Reading the interface of a minibinder for a DUF7079 protein

The starting design is a helical minibinder of 69 residues, modelled against a DUF7079 family protein from Xanthomonadales. It rests on the target mainly through its fourth helix and the loop leading into it. All structures and outcomes here are computational predictions, and none has been checked by experiment.

Target sequence, possibly one domain of the protein: MDARARMDLWEAFSDFFLDTELDEITFQHAARVVRRSGATRDEAEGVLWNEVFPVLYWNPQSVAGEWAGRPREWLVAHIRPSEGPARKVGPAWIVQEVEGCWEKVLEHLGSHA

Starting binder: SAREIFKEFVRLFLENDGDLSKIDLETVRVIAEMIKSGEAAELAKGVPSIEGFYNLMARLVLRHVRENQ

Computed backbone of the complex, before any changes:
């Protein structure tokens, strides 16, 4: 998976850490990015859990009263590639929420698509 | 007070590992309204245990209320 495709995954997966209700548009978009990246499901899951999650699961700006999102330049500056199987390290209730997001992405990828 | 209600909710939320079904639904509904108004975000600034996780907690609360109309 090339560097641009990995950064596209970072941006798409960063939406899972918003304070707004997530909708099917969010998961459909993430699924399209996964397809375009050429990543396998396991590779994309690794990007989510090993690269995006450890950077974004704790967000001291979540209470700032503003929702700015993280611009692509910020993500590129703070997220690092980390190969290997998914490593889910964090509070159980947060891990469970993000697992739910990933399962919805898988639904849009489909076992037959 | 709103502050004391919010702090007690955070205590219960963390004690129950985020399982909102273990918390009185009317309490969760009060918190949901504070989230919608922006008051909960202001109160969370003074609660280090949840401050960095506020966005995810808020999403869980709003979803729970919607699902338990």
């Amino acid at each position: 998976m090339d560097a641009r495709a990995r950064m596209d995954l970072w941006e798409a997966f960063s939406d899972f850490f918003l304070d707004t209700e997530l909708d099917e548009i969010t998961f459909q978009h993430a699924a399209r990015v996964v397809r375009r990246s050429g990543a396998t499901r396991d590779e994309a899951e690794g990007v989510l859990w090993n690269e995006v999650f450890p950077v974004l699961y704790w967000n001291p700006q979540s209470v700032a009263g503003e929702w700015a999102g993280r611009p692509r330049e910020w993500l590129v500056a703070h997220i690092r590639p980390s190969e290997g199987p998914a490593r889910k390290v964090g509070p159980a209730w947060i891990v469970q929420e993000v697992e739910g997001c990933w399962e919805k992405v898988l639904e849009h990828l489909g076992s037959h698509a | 007070s709103a502050r004391e209600i919010f702090k007690e909710f955070v205590r219960l939320f963390l004690e129950n590992d985020g399982d909102l079904s273990k918390i009185d639904l009317e309490t969760v509904r009060v918190i949901a309204e504070m989230i919608k108004s922006g008051e909960a975000a202001e109160l969370a600034k003074g609660v280090p245990s949840i401050e960095g996780f506020y966005n995810l907690m808020a999403r869980l609360v709003l979803r729970h209320v919607r699902e338990n109309q």

The binder's F13, F53, L56, M57 and L60 gather around the target's W93. Nearby, the backbone of binder G52 hydrogen bonds with that of target N59, while binder K45, E51 and Y54 lie against target V63. Along the fourth helix, binder N55 and R59 hydrogen bond to the target backbone from F16 to L18. Binder R59 and R63 form salt bridges with target E97, and binder R66 forms one with target E21.

Every mutation is made in the binder, on the best design so far. That design is the incumbent, and each variant is compared with it.

Problem: What happens when R changes to A at position 59, in the fourth helix?

Solution: The variant ranks far lower, with no reliable binding pose. In the incumbent, this arginine hydrogen bonds to the backbone of target F16 and L18, lies against E21 and L22, and pairs with E97. Alanine's methyl group has neither the reach nor the polar groups for that work.

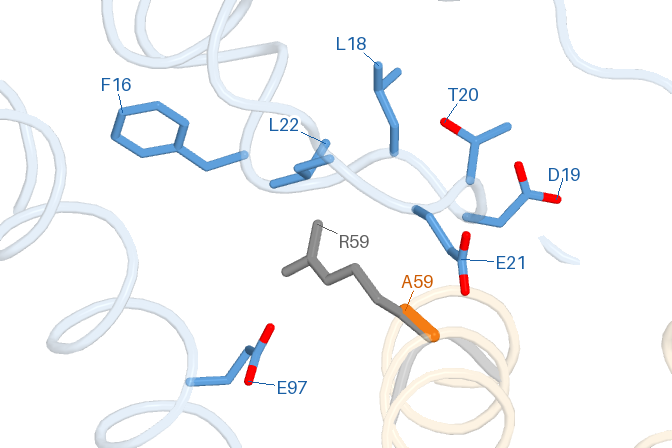
R to A at binder position 59, overlaid on the incumbent's pose, with the old side chain gray, the new one orange, and target residues including F16, L18 and E97 blue. In every panel, a dashed line is a polar contact in that particular model; only those that persist from model to model count as bonds in the text.

Problem: How does R to L at position 59 fare?

Solution: A large loss is predicted, and the binder cannot be placed with confidence. Leucine offers more hydrocarbon than alanine, but no hydrogen bond donor or charge for the target's backbone and E97. Hydrophobic bulk appears to be a poor substitute.

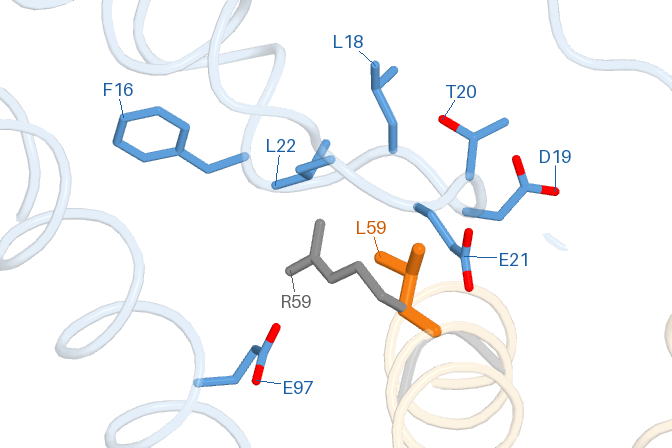
R to L at position 59, overlaid on the incumbent's pose beside target F16, L18, L22 and E97.

Problem: What does D to L at position 17, in the loop after the first helix, do?

Solution: It ranks lower and leaves the pose uncertain. The aspartate only grazes target W93, so its contacts do not explain the loss. It may help shape the binder's own loop, as aspartates often do.

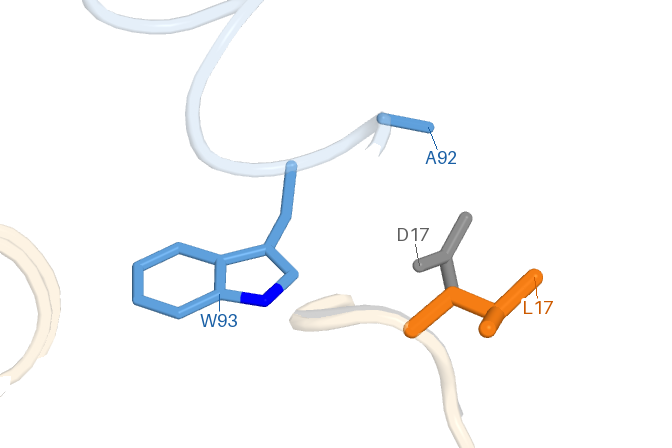
D to L at position 17, near target A92 and W93.

Problem: What is the effect of R to S at position 59?

Solution: The mutation is predicted to be severely damaging, and no dependable pose emerges. Serine can donate a hydrogen bond, but it is neutral and probably too short to reach the target backbone at F16 and L18.

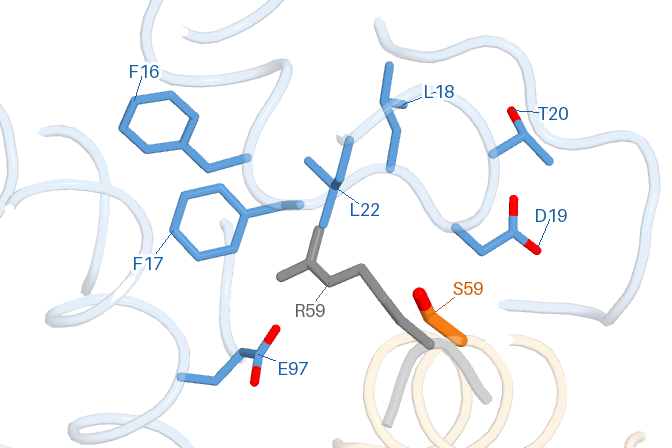
S in place of R at position 59, with target F16, F17, L18 and E97.

Problem: And R to Y at position 59?

Solution: This variant also ranks far lower, without a settled pose. Tyrosine combines length with a polar tip, yet its rigid ring and single hydroxyl seem unable to imitate arginine, whose charged end can engage the target's backbone and E97 at once.

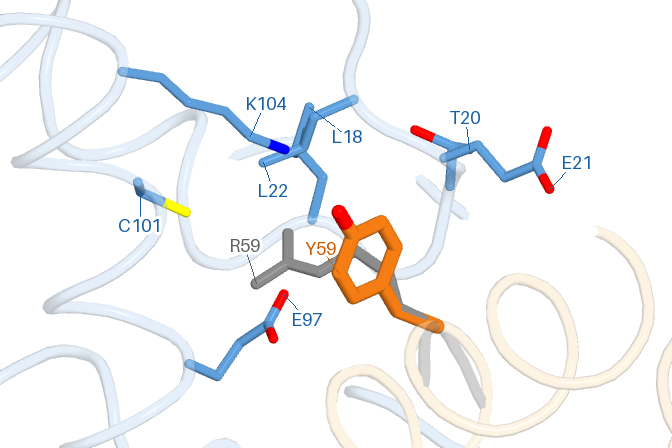
R to Y at position 59, overlaid on the incumbent's pose among target L18, E21, L22 and E97.

Problem: How does the complex respond to R to E at position 59?

Solution: Glutamate is predicted to destabilize it greatly, leaving no trustworthy pose. In the original arrangement, it would put a negative charge between target E21 and E97. Since neutral replacements also fare badly, repulsion may only add to the cost of removing arginine.

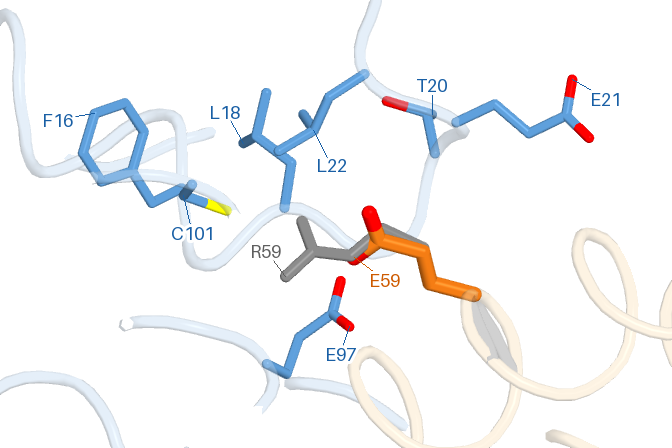
R to E at position 59, overlaid on the incumbent's pose with target F16, E21 and E97.

Problem: What comes of combining L to D at position 14, G to F at position 52 and L to Q at position 56?

Solution: The combination is a predicted loss, and its placement is unclear. Binder L14, in the first helix, brushes target W93, while L56 rests against W93 and I94. Both become polar. Meanwhile, a large ring arrives where the binder's loop hydrogen bonds to target N59. Any of these could hurt, and the variant cannot separate them.

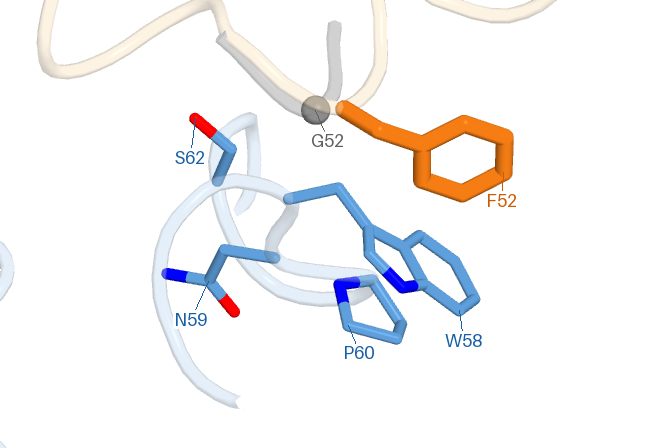
G to F at position 52, beside target W58, N59, P60 and S62.

Problem: What about L to K at position 56, on its own?

Solution: It ranks lower, with no convincing pose. Leucine suits the nonpolar surface of target W93 and I94. Lysine brings a charge that is costly to shield from water, which suggests that this site prefers a hydrophobic side chain.

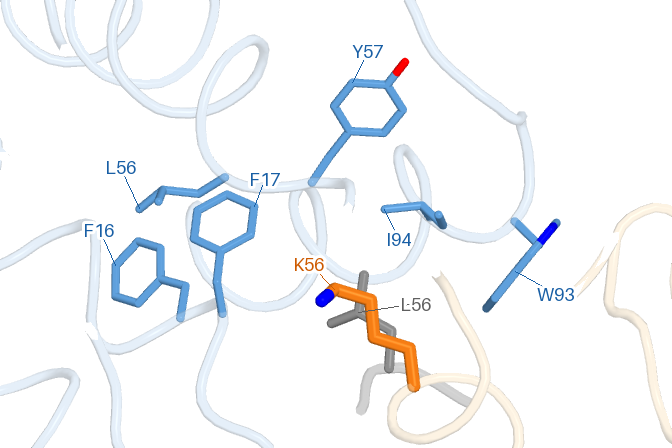
L to K at binder position 56, near target F17, Y57, W93 and I94.

Problem: Where does R to W at position 59 rank?

Solution: It falls far below the incumbent, and the pose is again unresolved. Tryptophan has size and a hydrogen bond donor, but no charge for target E97. With small, polar and aromatic replacements all losing, the likely requirement is arginine's combination of reach, donors and positive charge.

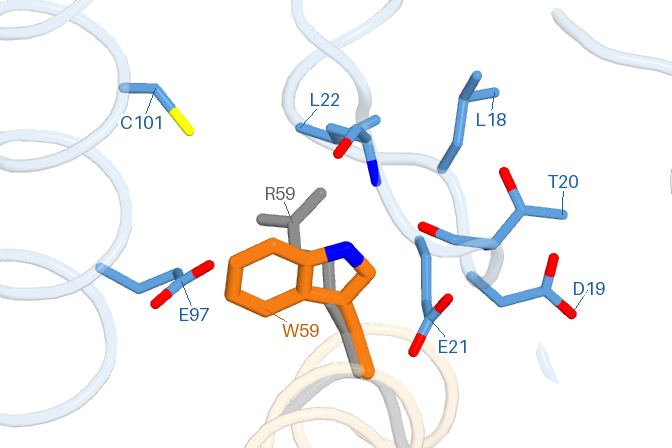
R to W at position 59, overlaid on the incumbent's pose near target L18, E21, L22 and E97.

Problem: What follows from M to H at position 57, in the fourth helix?

Solution: The change is predicted to be highly damaging, with no clear docking position. Methionine's flexible, nonpolar chain lies against target W93. Histidine is stiffer and more polar, and may fit poorly against either that ring or the binder's own core.

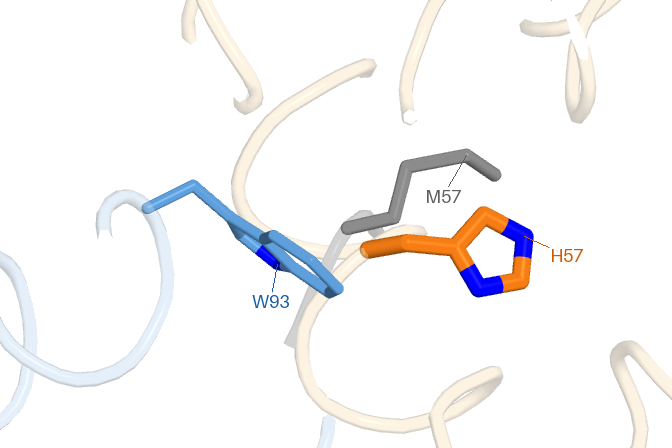
M to H at position 57, next to target W93.

Problem: How do A to L at position 41, F to M at position 53 and R to Q at position 59 fare together?

Solution: They rank far lower and yield no reliable pose. Binder A41, in the third helix, skims target V63, and binder F53 touches target Y57, W58, W93 and I94. Given the other results at position 59, losing the arginine could account for the drop, but none of these mutations is tested alone.

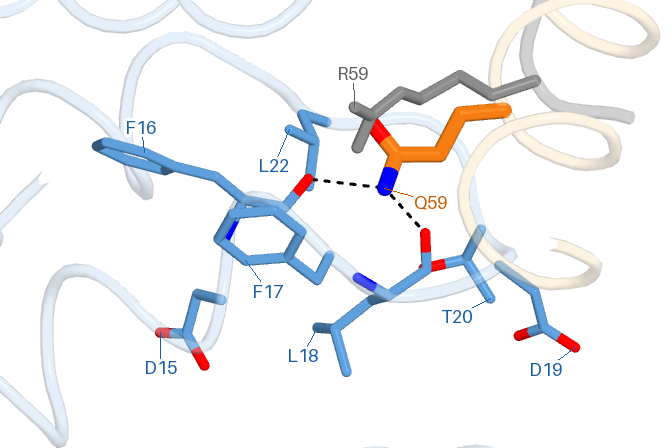
R to Q at position 59, with target F16, F17, L18 and D19.

Problem: What does R to W at position 63, one helical turn beyond R59, do?

Solution: It brings a large predicted loss and an uncertain pose. Binder R63 forms a salt bridge with target E97, which a neutral ring cannot do. The result suggests that this acid is best met by more than binder R59 alone, though tryptophan's bulk may also interfere.

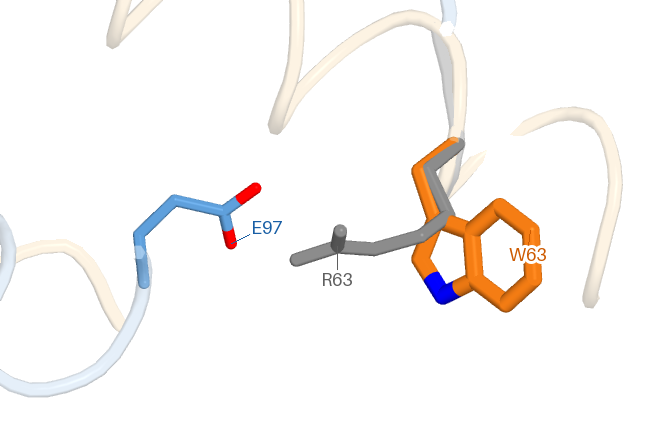
R to W at position 63, overlaid on the incumbent's pose beside target E97.

Problem: What happens with F to P at position 53, just before the fourth helix?

Solution: The variant ranks far higher and becomes the incumbent. Proline keeps phenylalanine's contacts with target W58, W93 and I94, but gives up Y57. Binder I50 now meets target W93 and binder E51 meets target P60, while binder Y54 leaves target S62. Proline restricts the backbone and is often comfortable at the start of a helix, so it may hold the loop in a shape that fits this surface.

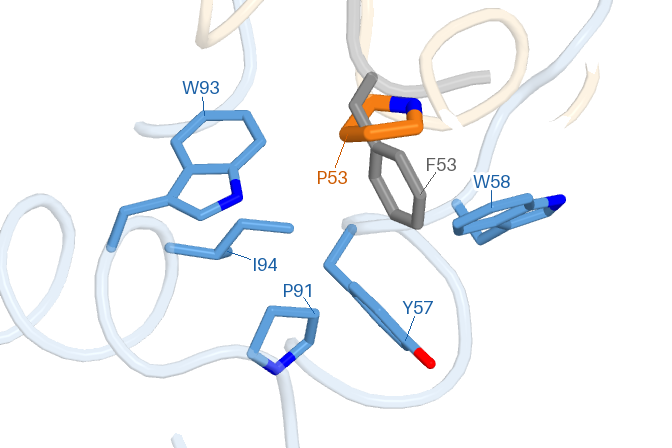
F to P at position 53, among target Y57, W58, W93 and I94.

Problem: What is the combined effect of K to R at position 36, E to V at position 51 and L to K at position 60?

Solution: The set is predicted to be advantageous, and all three mutations carry forward. Position 36, in the second helix, has no lasting target contact before or after. Binder V51 keeps glutamate's contacts with target P60 and V63, nonpolar partners that plausibly suit it better. Binder K60 only grazes target E97, whereas leucine rested on both W93 and E97.

Elsewhere, binder N55 gains a hydrogen bond to target S62, binder L56 leaves target I94, and binder R59 stops packing against target E97. The gain cannot be assigned to any one mutation.

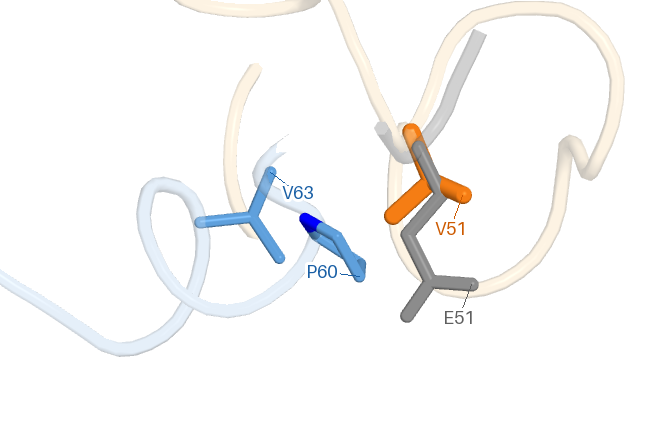
E to V at position 51, beside target P60 and V63.

Problem: How does G to L at position 18, in the loop after the first helix, fare?

Solution: The variant ranks much lower, and its pose is in doubt. The glycine has only a glancing contact with target W93, too little to explain the drop. Glycine permits backbone angles that leucine resists, so the mutation may distort the binder's loop.

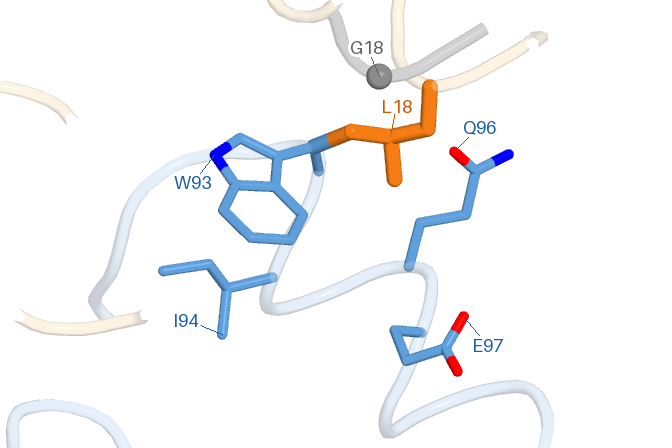
G to L at position 18, near target W93, I94, Q96 and E97.

Problem: What results from L to K at position 62, in the fourth helix?

Solution: Lysine is predicted to stabilize the complex, making this variant the incumbent. Leucine merely brushes target E21, but lysine forms a salt bridge with target D19 and hydrogen bonds to its backbone. Binder K60 also settles against target W93 and E97, while binder N55 loses its hydrogen bond to target S62. The likely benefit is a positive charge placed beside an acidic loop.

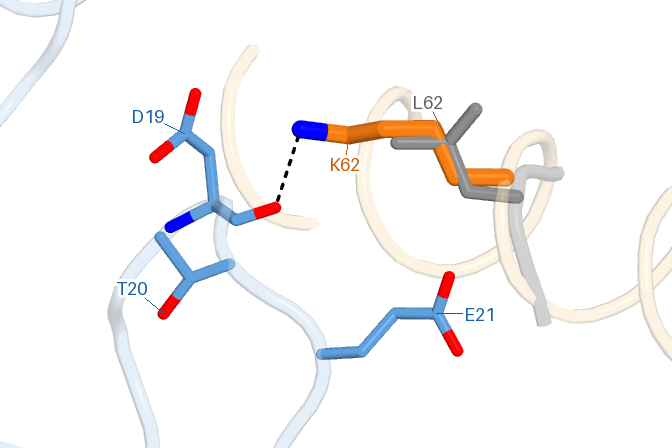
L to K at position 62, with target D19, T20 and E21.

Problem: What is the effect of V to I at position 30, in the second helix?

Solution: The mutation is predicted to be tolerated, ranking about level with the incumbent, which stays in place. Neither side chain makes a persistent target contact, and both are branched and nonpolar, so little change is unsurprising.

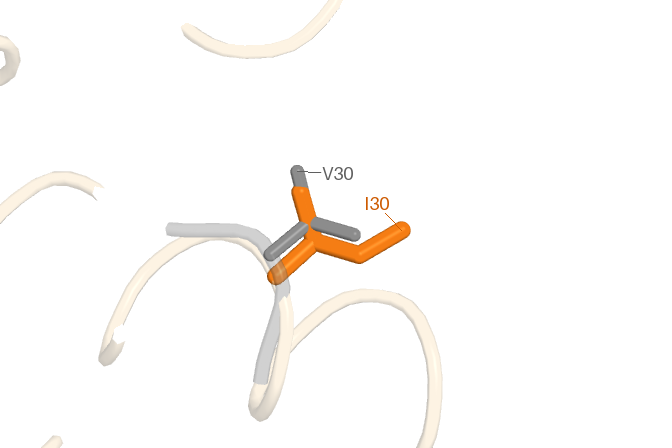
V to I at position 30, with no target residue close enough to be drawn.

Problem: What happens when K changes to E at position 60?

Solution: The variant ranks far lower. Glutamate still lies against target W93 and E97, and binder K62 adds a contact with target E21. However, lysine's salt bridge with E97 gives way to two negative charges close together. Earlier incumbents manage with neutral leucine here, so repulsion probably matters as well as the missing bridge.

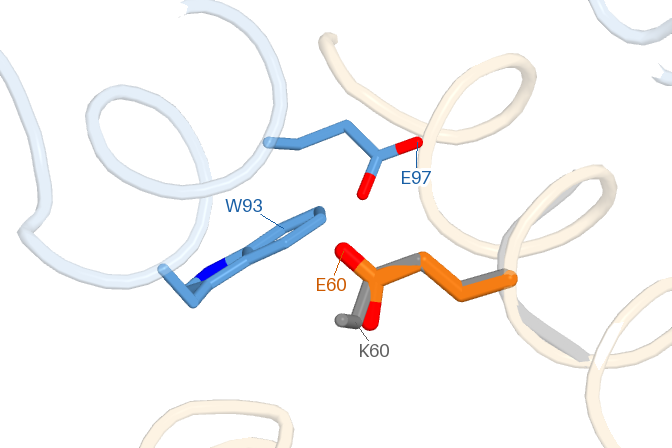
K to E at position 60, beside target W93 and E97.

Problem: How does G to A at position 52, in the loop before the fourth helix, compare?

Solution: It is a predicted loss, so the glycine stays. Alanine touches target W58, but the backbone hydrogen bond to target N59 disappears. Also lost are binder L14's contact with target W93, binder V51's with target P60, and binder K60's salt bridge with target E97. Even a methyl group seems enough to shift this close-fitting loop.

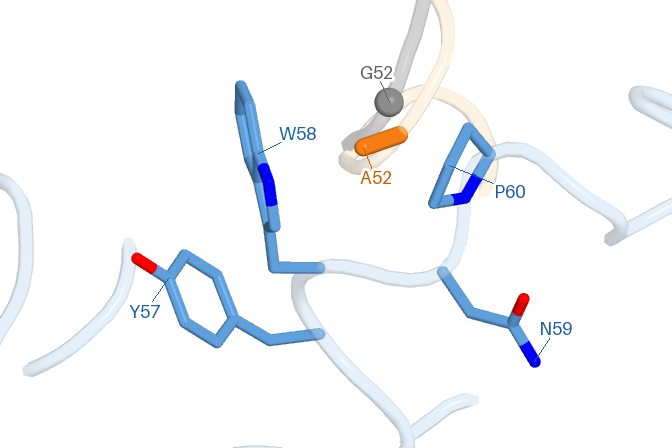
G to A at position 52, near target Y57, W58, N59 and P60.

The best design overall ranks far higher than the start, and its interface is predicted with confidence. It carries K to R at position 36, E to V at 51, F to P at 53, L to K at 60 and L to K at 62.

Final binder: SAREIFKEFVRLFLENDGDLSKIDLETVRVIAEMIRSGEAAELAKGVPSIVGPYNLMARKVKRHVRENQ

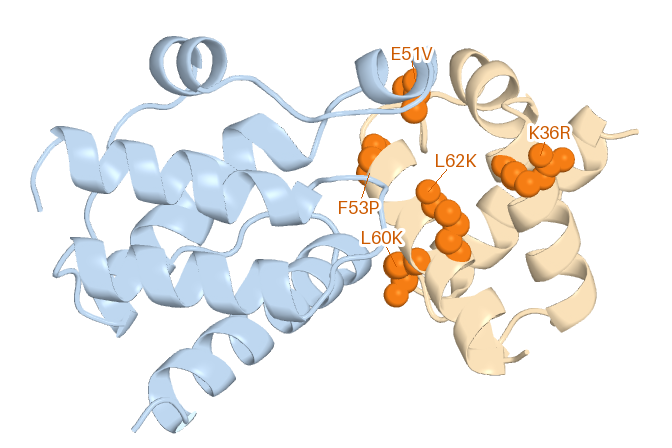
The whole final complex, with the target pale blue, the binder pale orange, and side chains that differ from the start shown as orange spheres.

The predictions favor a binder that presents positive charge to the target's D19, E21 and E97. Binder R59 is central, pairing with E97 and hydrogen bonding to the backbone of F16 and L18, and every replacement tried there ranks far lower. Binder K60 and R63 also meet E97, while K62 meets D19. Binder R66 pairs with E21 and binder N55 bonds to the backbone of F17, though neither position is varied.

Around target W93, the models favor nonpolar side chains, particularly binder L56 and M57, with F13 and L14 alongside. In the binder's adjoining loop, they favor glycine at 52 for the backbone bond to target N59, and proline at 53 against target W58, W93 and I94. Binder V51 fits target P60 and V63, although its own contribution is not isolated.

The changes to avoid, on these predictions, are replacing binder R59, putting an acid at 60 or tryptophan at 63, making 56 or 57 more polar, and adding a side chain at 52. Binder D17 and G18 are also best kept, since leucine at either position ranks lower despite how little they touch the target.